Side-chain replacements in a minibinder against a Photobacterium DUF5062 protein

The target is a DUF5062 domain-containing protein from Photobacterium, or possibly one domain of it: MKKHKNEAKLLKKALELGFAFAKKQGFNDLDRGVGSTDRVECIYRLLVECKQITPLAVDKEDGVNMKHKLVLWISRLLPENHELLQ

The starting design is a minibinder of 91 residues: SPLNHLKRDLRNYVKWFKAGYITAEIAQAFALTSLQLGAPYFSSKEALINAVDSLIEALKELAEGESEETKKVIEKLIEVVKRFKEKVKSQ

The site combines hydrophobic target residues, including F27, L46 and V58, with charged ones, including D38, E41, R45 and E49. The binder meets it with two helices and the loop between them. All structures and binding outcomes here come from computational prediction, and none has been measured. Each variant is made from the working design, the best so far, and compared with it.

For F30S, in the binder's second helix, predicted binding deteriorates sharply relative to the starting design. The phenylalanine lies against target F27, R45, L46 and E49, whereas the serine variant has no reliable bound arrangement. A small hydroxyl side chain probably cannot replace the broad nonpolar surface of the ring.

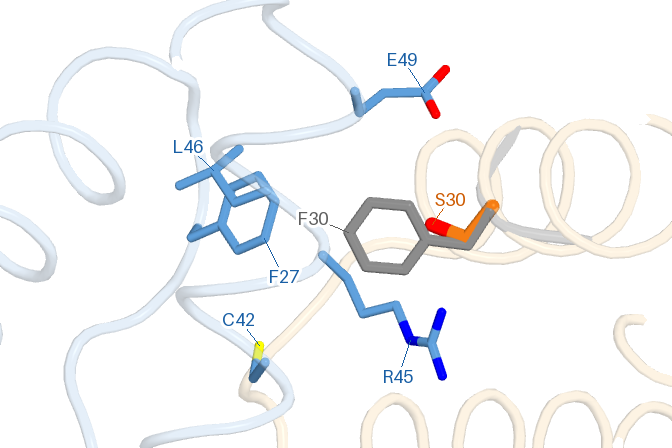
F30S laid onto the earlier design's pose, with the old side chain gray, the new one orange, and target F27, C42, R45, L46 and E49 blue. Dashes in these pictures mark polar contacts in a single prediction; only those that persist from model to model count as bonds in the text.

D9E, in the binder's first helix, is expected to lower affinity for the target. The aspartate forms a salt bridge with target R45 while lying near the like charge of target E61. Glutamate keeps the charge, but its extra methylene may upset this spacing, although the complex is too uncertain to show how.

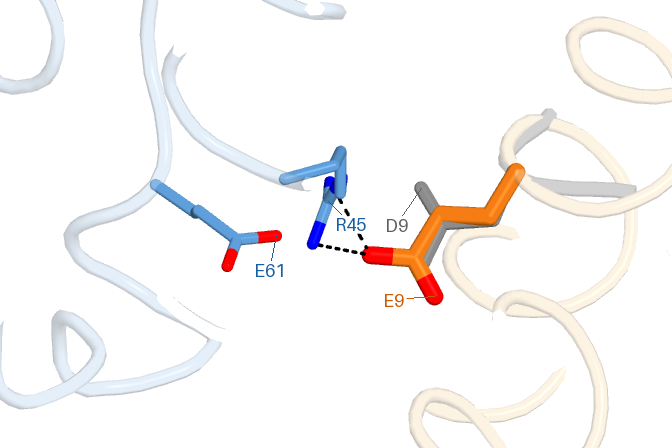
D9E beside target R45 and E61.

With I26F, in the second helix, the binder is expected to bind more tightly. Isoleucine touches only target F27, while phenylalanine also reaches Q25 and L46, suggesting that the ring fills this patch better. Elsewhere, binder Y41 gains a hydrogen bond to target D59, and binder Y21 loses its bond to the backbone of target L30. I26F joins the working design.

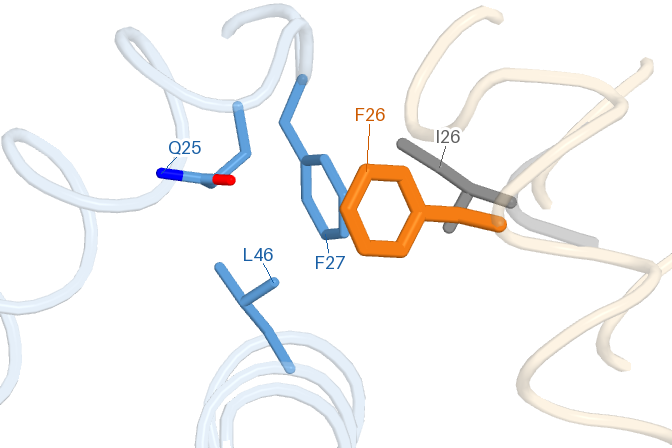
I26F with target Q25, F27 and L46.

Computationally, the binder carrying F30Y binds less well than the working design. Tyrosine keeps the packing against target R45, L46 and E49 and adds a hydrogen bond to the L46 backbone, but the backbone bond from binder G20 to target N28 disappears. Accommodating the hydroxyl may cost more than its new bond returns.

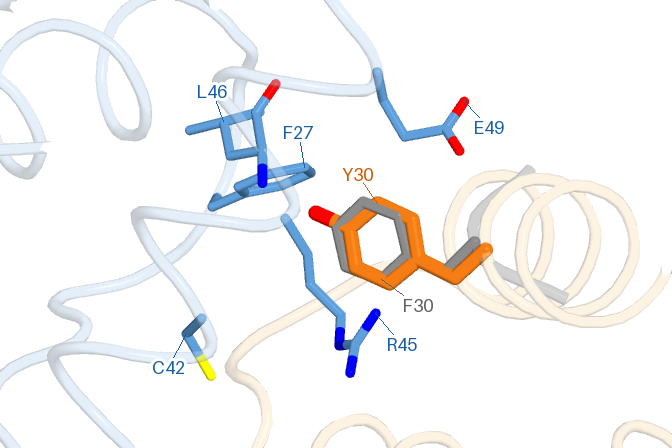
F30Y among target F27, C42, R45, L46 and E49.

With Y41N introduced in the second helix, predicted affinity falls. Tyrosine rests on target V58 and D59 and hydrogen-bonds to the latter, while asparagine only grazes V58. The amide can form hydrogen bonds too, but it seems too short to do so here.

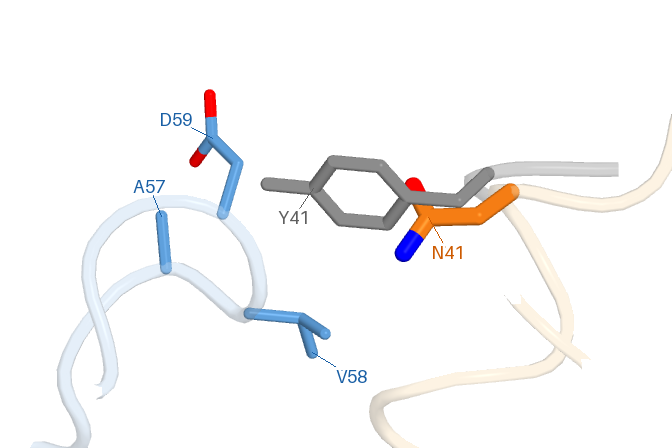
Y41N near target A57, V58 and D59.

For T33R, also in the second helix, predicted binding improves greatly. Threonine offers a hydrogen bond to target E49. Arginine makes a salt bridge with that residue and lies against both it and target V48, so the gain plausibly comes from complementary charge on a chain long enough to pack. T33R is carried forward alongside I26F.

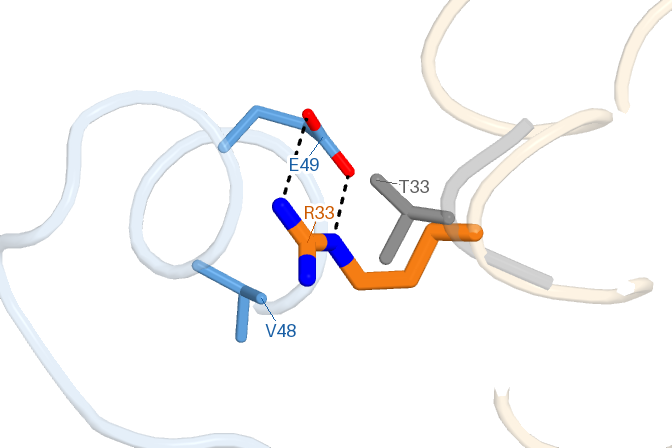
T33R with target V48 and E49.

Y13E, in the first helix, is expected to lower affinity severely. Tyrosine both packs against target R45 and hydrogen-bonds to it. Glutamate could in principle pair with that arginine, yet the variant cannot be placed on the target with confidence. The loss of the ring, or added negative charge at an already acidic site, may be responsible.

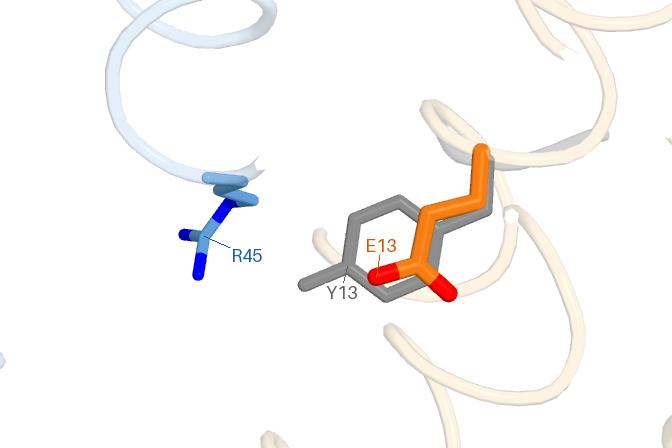
Y13E superimposed on the earlier design's pose, beside target R45.

With I22Q, in the connecting loop, the binder is expected to bind much less tightly. Isoleucine sits against target F27, and glutamine leaves no dependable model of the complex. A polar amide is presumably a poor partner for that hydrophobic ring.

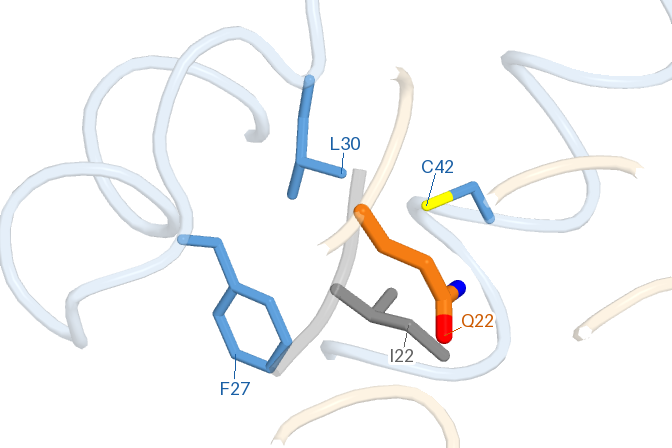
I22Q near target F27, L30 and C42.

Computationally, the binder carrying F26N compares unfavorably with the working design. In that design, binder F26 spans target F27, L46, E49 and C50. Asparagine retains only the F27 contact, which supports the idea that this position needs a broad side chain.

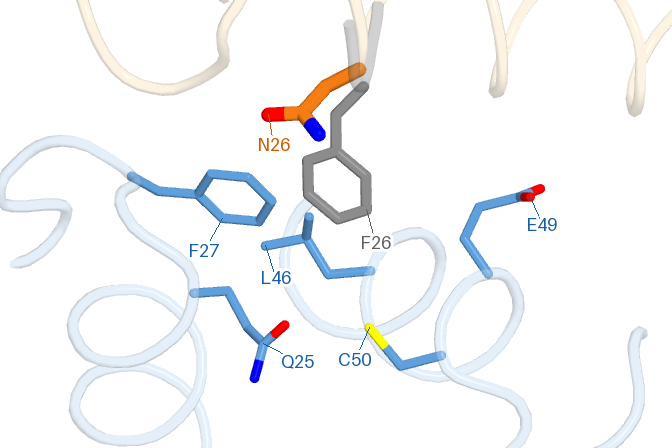
F26N among target Q25, F27, L46, E49 and C50.

With W16F introduced in the first helix, predicted affinity falls steeply. Tryptophan covers D38, E41, C42 and R45 along a target helix, and with phenylalanine the binding geometry becomes uncertain. Aromatic character alone appears insufficient, and the size or shape of the indole probably matters.

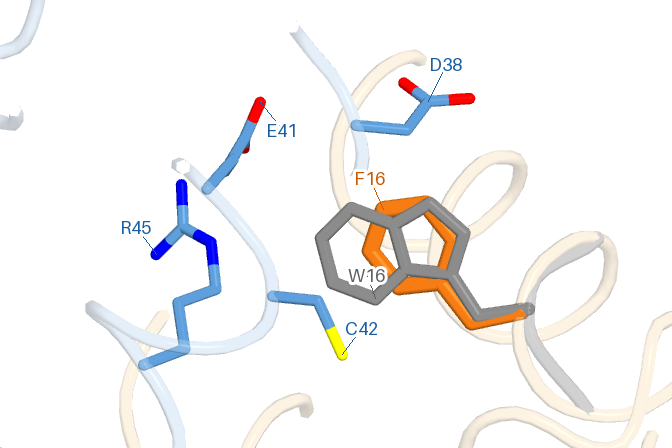
W16F laid onto the earlier design's pose, with target D38, E41, C42 and R45.

For R33H, predicted binding deteriorates markedly. The replacement removes the arginine that touches target V48 and pairs with E49, and no trustworthy complex emerges. Histidine is shorter and mostly uncharged at neutral pH, so it likely supplies neither the reach nor the charge.

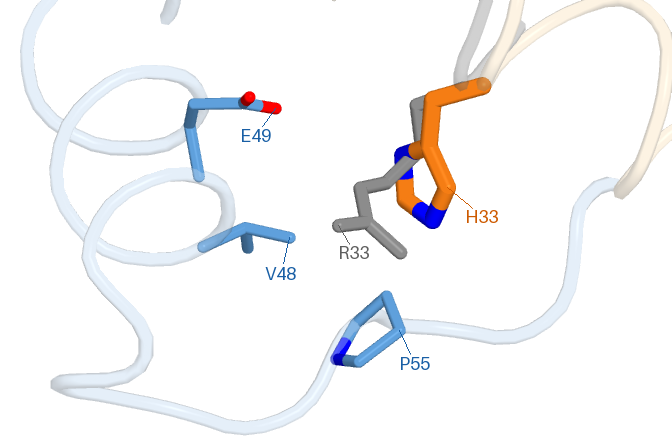
R33H near target V48, E49 and P55.

R33Y in the binder is expected to lower affinity greatly. Again the binder's placement is unresolved. Tyrosine is large but cannot form a salt bridge with target E49. Together with the histidine variant, this suggests that a rigid ring is no substitute for a flexible, positive side chain.

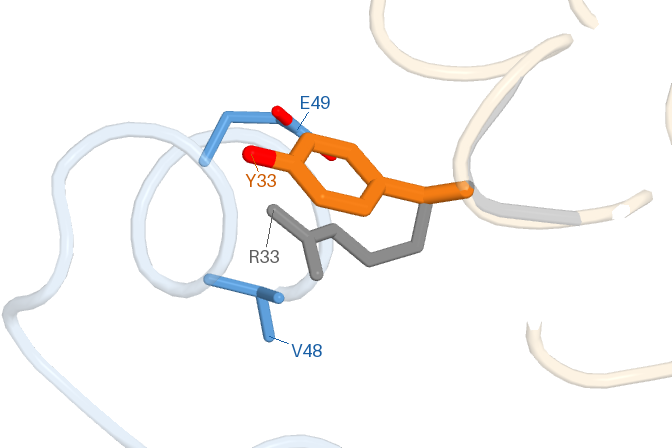
R33Y superimposed on the earlier design's pose, beside target V48 and E49.

With F26V, the binder is expected to bind far less tightly. Valine keeps contact with target F27 but gives up L46, E49 and C50, and binder R33 no longer rests on target V48. Hydrophobicity without reach seems inadequate. Valine and asparagine retain the same direct contact, so that contact does not explain why valine fares worse.

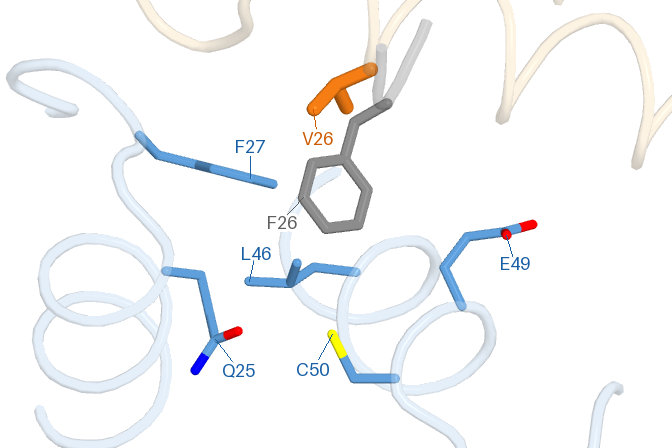
F26V among target Q25, F27, L46, E49 and C50.

Computationally, the binder carrying A29Y, in the second helix, binds about as well as the working design. Alanine and tyrosine both touch only target E49, so the added ring appears to be tolerated without finding a new partner. The working design keeps alanine.

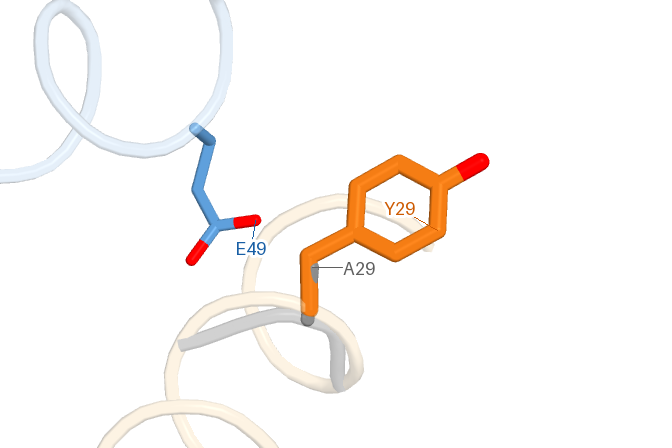
A29Y beside target E49.

With F30L introduced, predicted affinity drops. Leucine still meets target R45 and E49 but loses L46, and the neighboring binder residues F26 and A29 also lose some packing. Since serine and tyrosine fall short here as well, the position seems to prefer a full aromatic ring with no polar group.

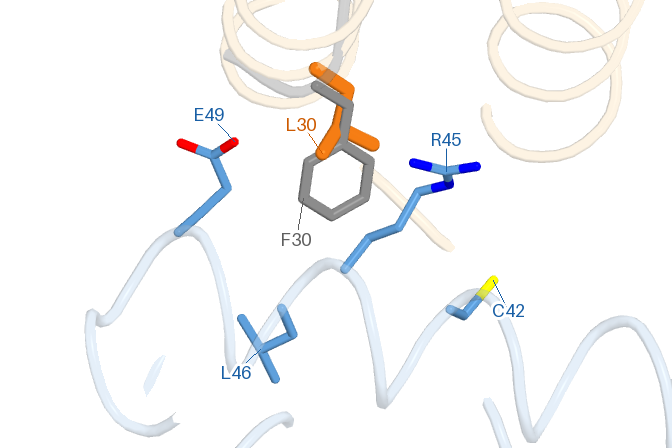
F30L with target C42, R45, L46 and E49.

For Y21I, in the binder's loop, predicted binding improves. In the working design, tyrosine touches target C42. Isoleucine instead lies against target L30 and V34, and both it and binder G20 make backbone hydrogen bonds to target N28. The compact side chain may let the two loops settle together, although tyrosine makes these same contacts in the starting design, so they are an incomplete explanation. Y21I is carried forward.

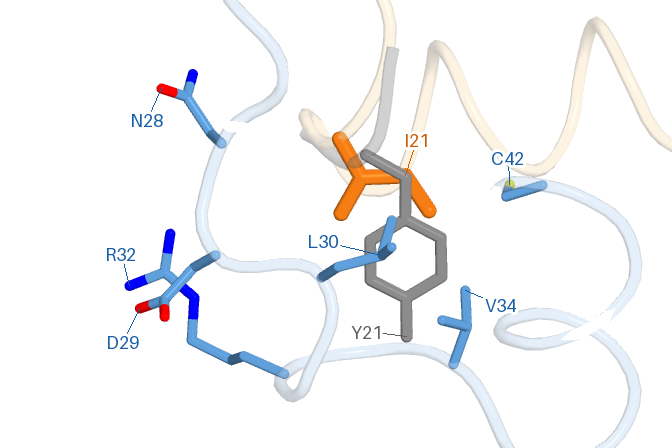
Y21I among target N28, D29, L30, R32, V34 and C42.

L37A, in the second helix, is expected to reduce affinity. Leucine rests on target P55, whereas alanine leaves the proline and only brushes target V58. A methyl group is probably too small to maintain this nonpolar contact.

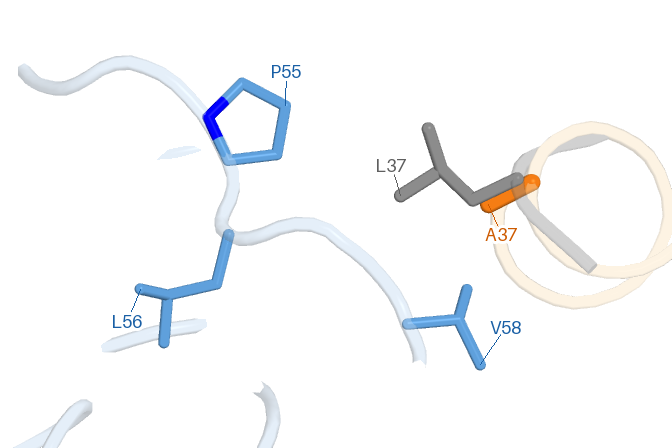
L37A near target P55, L56 and V58.

With D9K, the binder is expected to bind less tightly. Aspartate pairs with target R45 despite the nearby negative charges of target E41 and E61. Lysine pairs with E61 instead and brings its positive charge against R45, while binder H5 loses its contacts with target V58 and E61. The bridge to R45 appears to be the more valuable, and the glutamate variant suggests that length matters as well as charge.

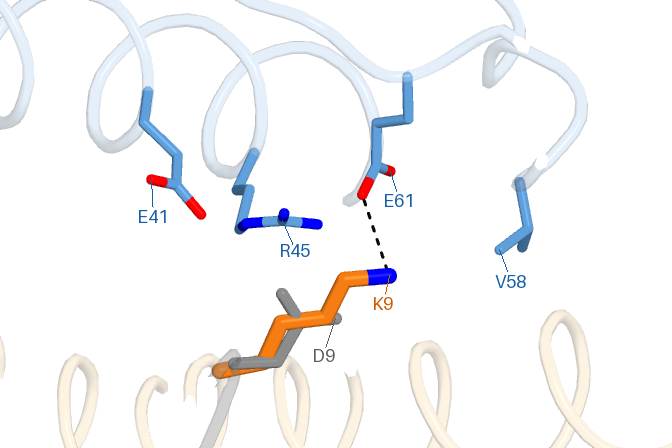
D9K with target E41, R45, V58 and E61.

The best design of the series carries Y21I+I26F+T33R and is predicted to bind far better than the start: SPLNHLKRDLRNYVKWFKAGIITAEFAQAFALRSLQLGAPYFSSKEALINAVDSLIEALKELAEGESEETKKVIEKLIEVVKRFKEKVKSQ

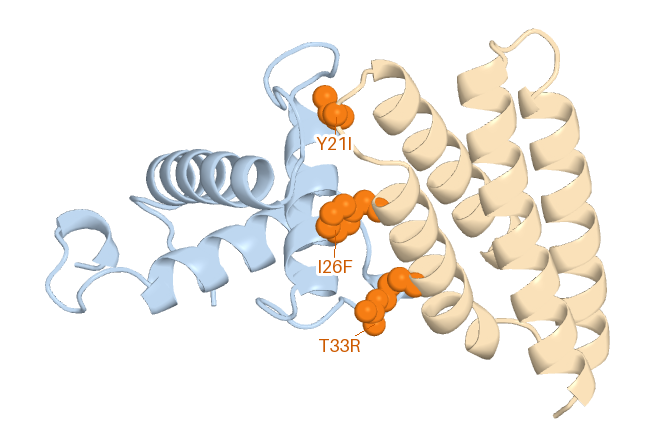
The whole final complex, with the target pale blue, the binder pale orange, and the side chains of Y21I+I26F+T33R as orange spheres.

For this target, the predictions favor a binder with an aromatic center: phenylalanines at 26 and 30 over target F27 and L46, tryptophan at 16 along the target helix from D38 to R45, and tyrosine at 13 against target R45. In the binder's loop they favor isoleucines, at 21 facing target L30 and V34 and at 22 facing target F27. Farther along the second helix, leucine at 37 and tyrosine at 41 extend the interface to target P55, V58 and D59. The preferred charges are a short aspartate at 9 for target R45 and a long arginine at 33 for target E49.

The predictions disfavor shrinking the binder's packing residues at 16, 26, 30, 37 and 41, putting polar groups at 22 or 30, or exchanging the ring at 13 for an acid. They also weigh against a ring at 33 and a longer or positive side chain at 9. Added bulk seems useful where it reaches more of the target, as at 26, and brings no predicted benefit where it finds nothing new, as at 29.